Student: The target is a DUF4262 domain-containing protein from Streptomyces.

Target sequence: MNSSDSAIQLKIGRDVESVGWSWIWVFDPGEPAVPSFAYTIGLVRTFSHPEVVVVGLPESTSHAVLEAVFDSVESGARYASGSVSDEIINGFSVRFEDVSSALAEENLVQAFVFNYGEVDVLQMVWPEKSGKFPGDDGAPSWLEERQKLHS

Starting binder: QYDEDDEERMEQLIEALEELKEKNPGMSDDKIVITAFLKLFDDDEREWQIFDEAVEWWKAKNKQ

The predicted pose of the binder on its target:
Amino acid sequence: MNSSDSAIQLKIGRDVESVGWSWIWVFDPGEPAVPSFAYTIGLVRTFSHPEVVVVGLPESTSHAVLEAVFDSVESGARYASGSVSDEIINGFSVRFEDVSSALAEENLVQAFVFNYGEVDVLQMVWPEKSGKFPGDDGAPSWLEERQKLHS
Amino acid sequence: QYDEDDEERMEQLIEALEELKEKNPGMSDDKIVITAFLKLFDDDEREWQIFDEAVEWWKAKNKQ
């Protein structure tokens, strides 16, 4: 771990202690075709709830979504793979899906470090503006491509 | 950075956020941001960058 990672972990620790969670936004300017993503850190420790990743949203929107997820979990909501919620985005349902351990380890690096290894992760899947999810009849192909975590 | 078309689009996005707030006075700023993105999003990476800046400007304005 380099000194930059140590500073990030100190900030994460302070956030989790003071407000119960933290989050990371990840983008790679060298690979613009790979979607950016954001994920929570501290939901496991604070609530015994999987961390949540959202993929393919702008940074401001990603933060807003993860804060809404934190708020709902803090209020007692518990999500699992297959869960659907209409509490995160007004006027839309969202869907939660398991992230494989391999993808979680490769992508949610700071959550892995914070939790000393294995971490359960759900991806929050968001719909396009008519409310269709990836794979639904009539859903545009970009919707699935936009929300893919990469190895 | 931004050209005149980008500035015009940013102003349009700020106006859309303001309209959503006005029509939904009980909705939190975060939920307004999410709702605006989903209602306005097309697969356009340039619009995402402009959207992020519009949101930051709009939130800063709301705190005054």

Tutor: Every structure and binding change here is a computational prediction, not an observation.

Student: How does the binder fare with I34D/E45S/D52Y?

Tutor: It underperforms the starting design in silico and has no reliable pose. I34, on helix 2, rested against target A64, V65 and I89, a nonpolar patch that probably resists a charge. D52, on helix 3, hydrogen-bonded to target S60, while E45 had no lasting contact. No substitution can be blamed individually.

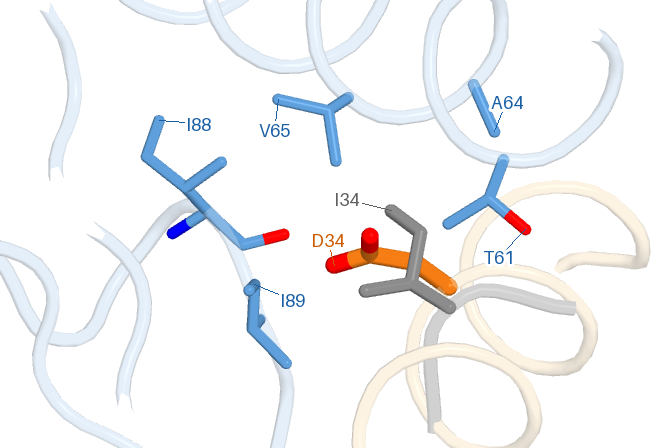
I34D overlaid on the earlier pose near A64, V65 and I89, with the old side chain gray, the new one orange and target residues blue. In every panel, a dashed line is a polar contact in that particular model; a bond that most other predictions lack is treated as absent in the text.

Student: What about I34V/W48F?

Tutor: This candidate is predicted to bind far more tightly and becomes the baseline. V34 keeps isoleucine's partners and adds target T61. On helix 3, F48 keeps tryptophan's contacts with target G56, P58 and R146 and adds L57. Smaller nonpolar side chains may let the binder settle better, though the credit is shared.

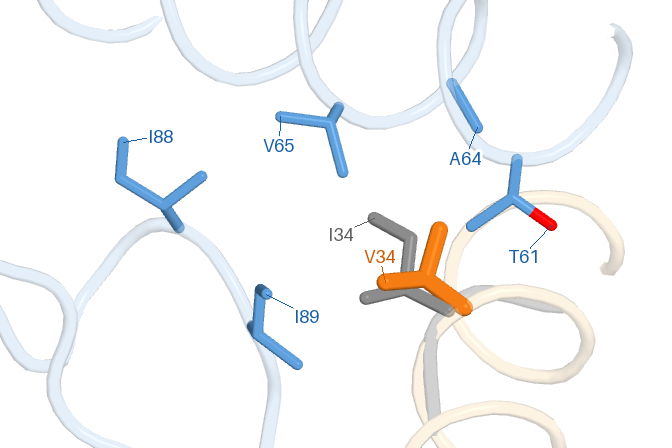
I34V beside target T61, A64, V65 and I89.

Student: And V34H/T35W/V55Y?

Tutor: Predicted binding is much weaker, with no dependable pose. Histidine brings polarity to V34's nonpolar patch. T35 only grazed target I89, N90 and F92, and V55 grazed target S60, so large rings may not fit there.

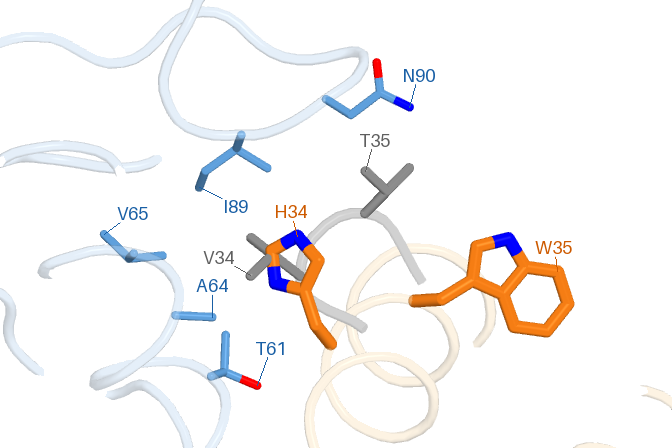
V34H and T35W near target V65, I89 and N90.

Student: What does D30A/D43G do?

Tutor: It underperforms the baseline in silico. On helix 2, A30 still touches target A64 and removes a negative charge near target E67. In the following loop, however, G43 loses aspartate's salt bridge to target R146 and most of its contact with W142. Either substitution could be responsible.

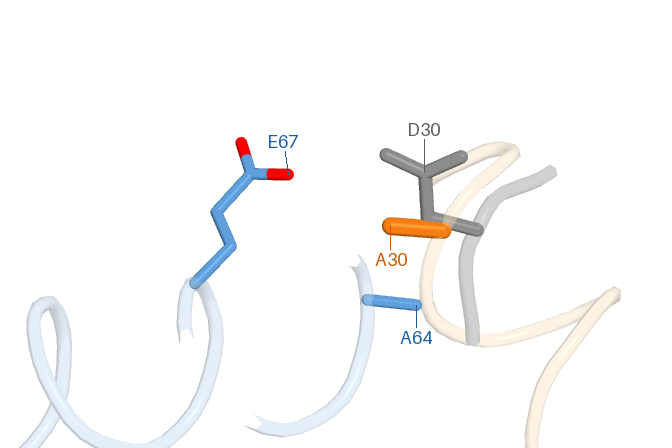
D30A beside target A64 and E67.

Student: What about D43E alone?

Tutor: It is predicted to bind far more weakly. Glutamate keeps the charge and the contact with target W142, but not the R146 salt bridge. Binder L38 and D42 also lose contact with target P127 and K129, respectively. The longer side chain may sit poorly in this loop.

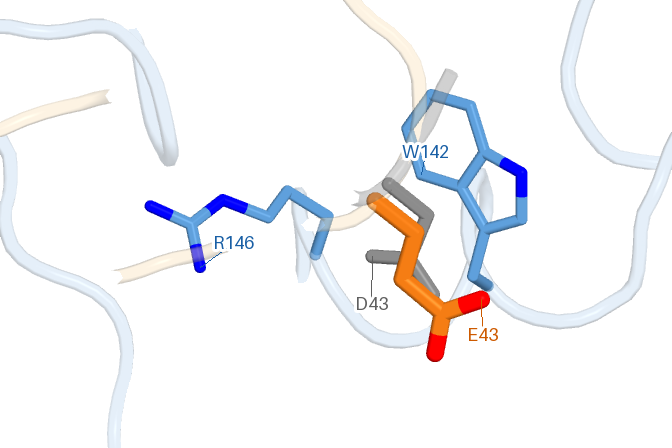
D43E beside target W142 and R146.

Student: How about V33I/A36L/L38V?

Tutor: This candidate outperforms the baseline in silico and replaces it. All three lie on helix 2. Where V33 only brushed the target, I33 rests against its T61 and A64. V38 retains leucine's partners, target I89, F92 and P127. Position 36 has no lasting contact either way, though L36 might help the fold. Their contributions cannot be separated.

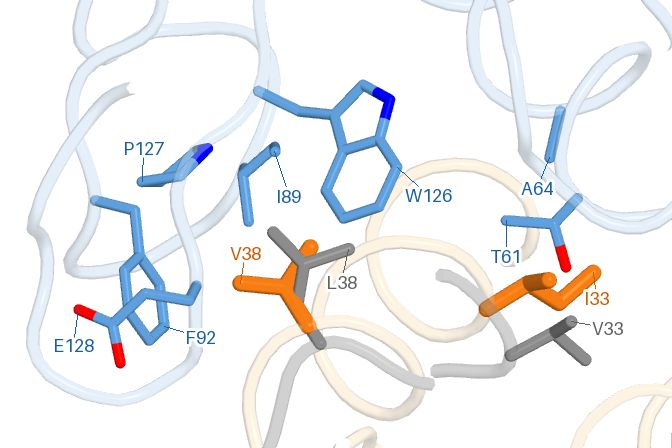
L38V and V33I near target T61, A64, I89, F92 and P127.

Student: And D30I/F51Q?

Tutor: It underperforms by a wide margin in silico. I30 keeps contact with target A64 and E67, adds A68, and removes the like charge near E67 and D71. Q51 loses phenylalanine's faint touch on target T61. These contacts hardly explain the drop; F51 may support the binder's own core.

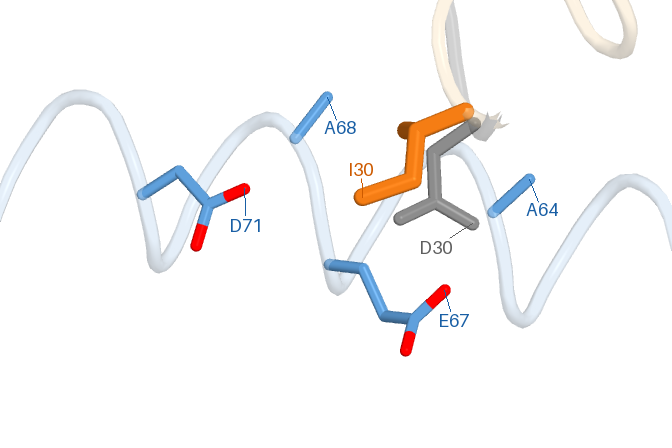
D30I beside target A64, E67, A68 and D71.

Student: How does D43E fare on this baseline?

Tutor: Predicted binding is weaker. E43 again touches target W142 without bridging to R146, and neighboring binder D42 loses its salt bridge to target K129. Charge alone does not seem sufficient here.

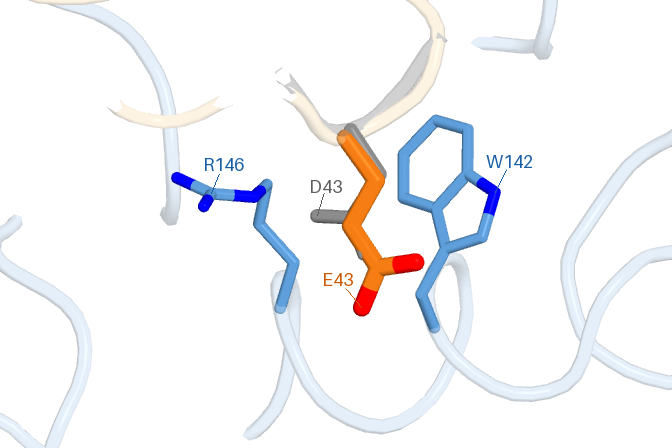
D43E with target W142 and R146.

Student: What happens with K31L/F37L/E45R?

Tutor: The candidate is predicted to bind much more weakly, and its pose is uncertain. K31 hydrogen-bonded to the backbone of target E87, which leucine's side chain cannot do. F37's ring lay against target L57, P58, T61 and W126, a surface leucine may underfill. E45 had gained a salt bridge to target R146, which arginine would probably repel. Any could matter.

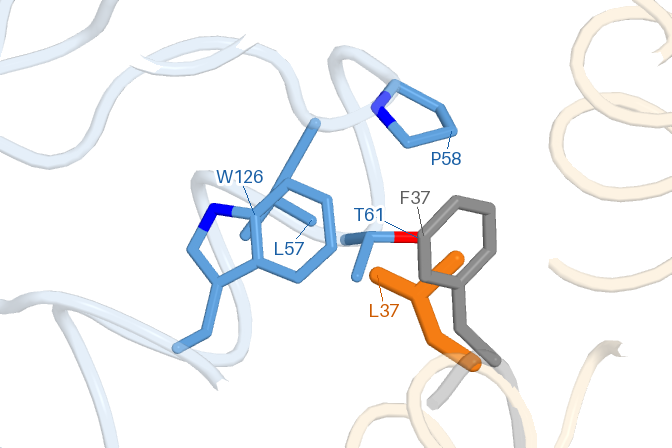
F37L overlaid on the earlier pose near target L57, P58, T61 and W126.

Student: And T35S/F48Y/D52T?

Tutor: In silico, it underperforms. S35 keeps the hydrogen bond to target N90's backbone but loses threonine's packing there. Y48 gains a hydrogen bond to target L57's backbone and loses G56. T52 gives up aspartate's hydrogen bonds to target E59 and S60 and only grazes P58, plausibly the main cost.

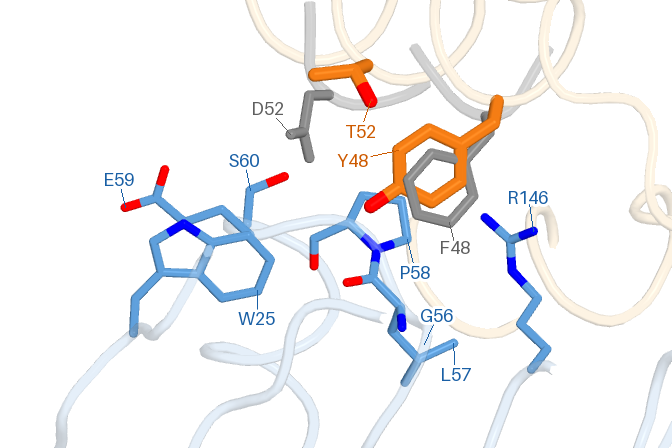
F48Y and D52T near target G56, L57, P58, E59 and S60.

Student: What about K31Y/V38I/D42L?

Tutor: Predicted binding weakens sharply, and no trustworthy pose emerges. The candidate replaces K31, which bonded to target E87's backbone, and D42, which paired with target K129. Losing these polar partners seems likelier to matter than I38, since the similarly sized leucine fitted there earlier.

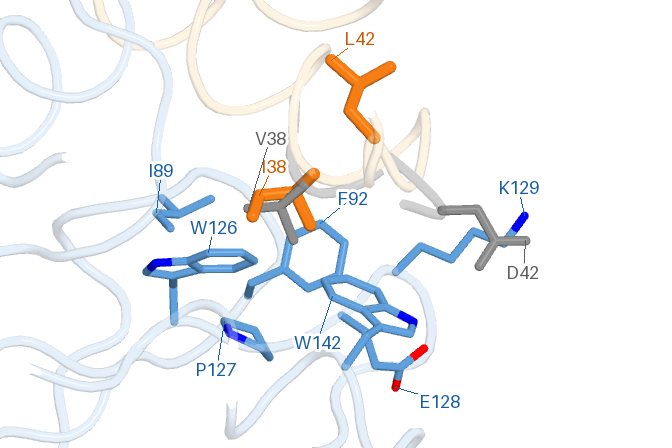
V38I and D42L near target I89, F92, P127 and K129.

Student: How does D30S/F41H/F48P do?

Tutor: It underperforms the baseline in silico. S30 gains a hydrogen bond to target E67. In the loop, H41 swaps phenylalanine's packing on target R146 for a hydrogen bond, keeps W142 and adds W126. But P48 retains only target P58, losing G56, L57 and R146. The missing ring, and proline's tendency to disrupt helices, may outweigh the new bonds.

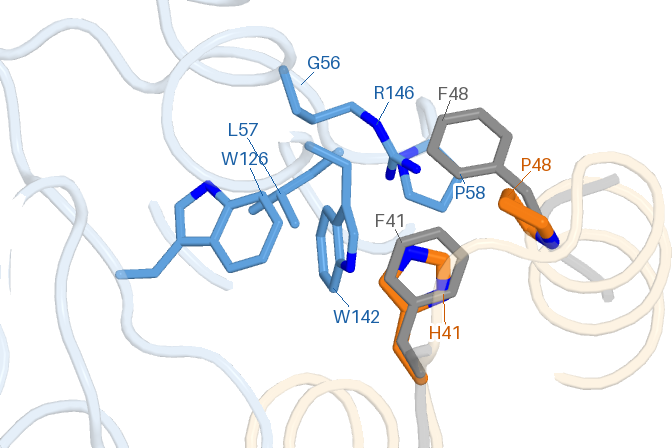
F41H and F48P near target L57, P58, W126, W142 and R146.

Student: And E56R?

Tutor: It is predicted to bind more tightly, so it becomes the baseline. On helix 3, E56 only skimmed target S60, whereas R56 forms a salt bridge with target E59. Binder D52 loses its hydrogen bond and packing with E59, but the new charge pair apparently more than compensates.

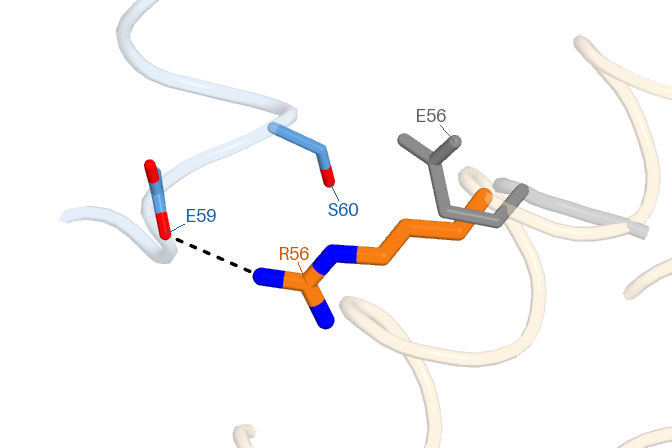
E56R beside target E59 and S60.

Student: What does D43K do?

Tutor: The model predicts weaker binding. Lysine still touches target W142, but being positive, it cannot form a salt bridge with R146. Binder D42 also loses its packing against target K129.

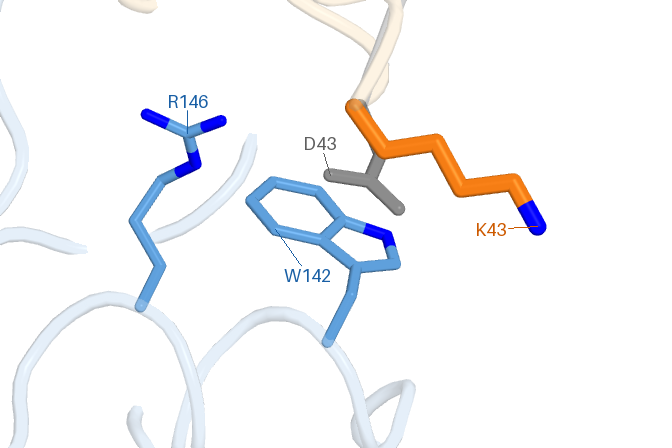
D43K beside target W142 and R146.

Student: How about E45D?

Tutor: Predicted binding is about the same, so the baseline stays. The shorter acid on helix 3 keeps the salt bridge to target R146, although binder F48 loses contact with that arginine. Either acid seems acceptable.

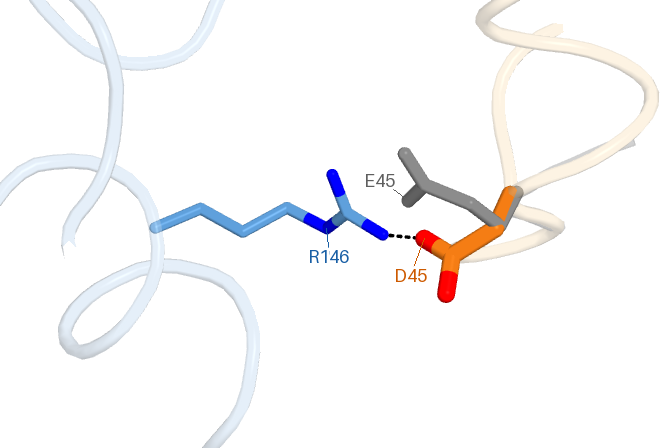
E45D beside target R146.

Student: And L20Y/D43G?

Tutor: It is roughly level with the baseline in silico and is not kept. On helix 1, Y20 hydrogen-bonds to target N90, where leucine had no lasting contact. G43 loses the salt bridge to target R146 and only brushes W142, while binder D42's backbone gains a hydrogen bond to W142. Gains may offset losses, so D43's bridge does not look indispensable.

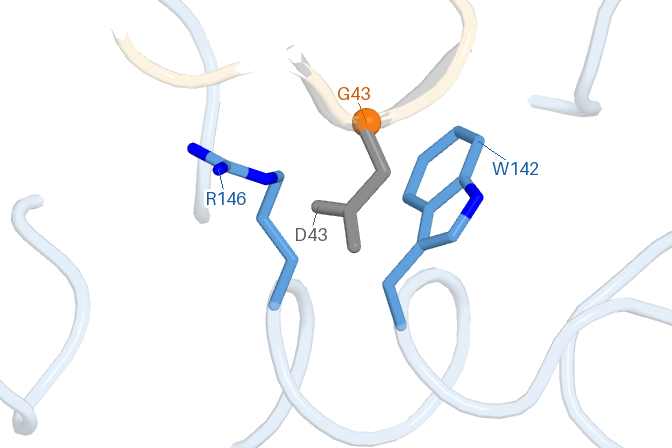
D43G beside target W142 and R146.

Student: Which design is best overall?

Tutor: The one carrying V33I/I34V/A36L/L38V/W48F/E56R. It has a confidently modelled interface and is predicted to bind far more tightly than the start.

Final binder: QYDEDDEERMEQLIEALEELKEKNPGMSDDKIIVTLFVKLFDDDEREFQIFDEAVRWWKAKNKQ

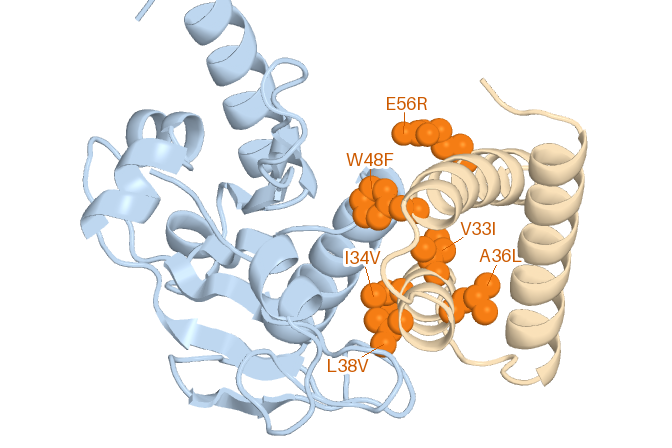
The whole final complex, with the target pale blue, the binder pale orange and side chains that differ from the start as orange spheres.

Student: What does this target want from a binder?

Tutor: The predictions favor a nonpolar face on helix 2, with modestly sized I33, V34 and V38 covering target T61, A64, V65, I89, F92 and P127. They favor binder rings at F37 and F48 against target L57 and P58, and at F41 against target W142 and R146.

Around these, they favor matched polar partners: aspartate at binder 43 and either acid at 45 for target R146, binder D42 near target K129, D52 for target S60, T35 for target N90's backbone, and R56 for target E59.

They disfavor glutamate or lysine at binder 43. Charged or polar residues at 34, proline at 48, and replacements of D30, K31 or D52 also appear worth avoiding, though that evidence comes only from combined substitutions.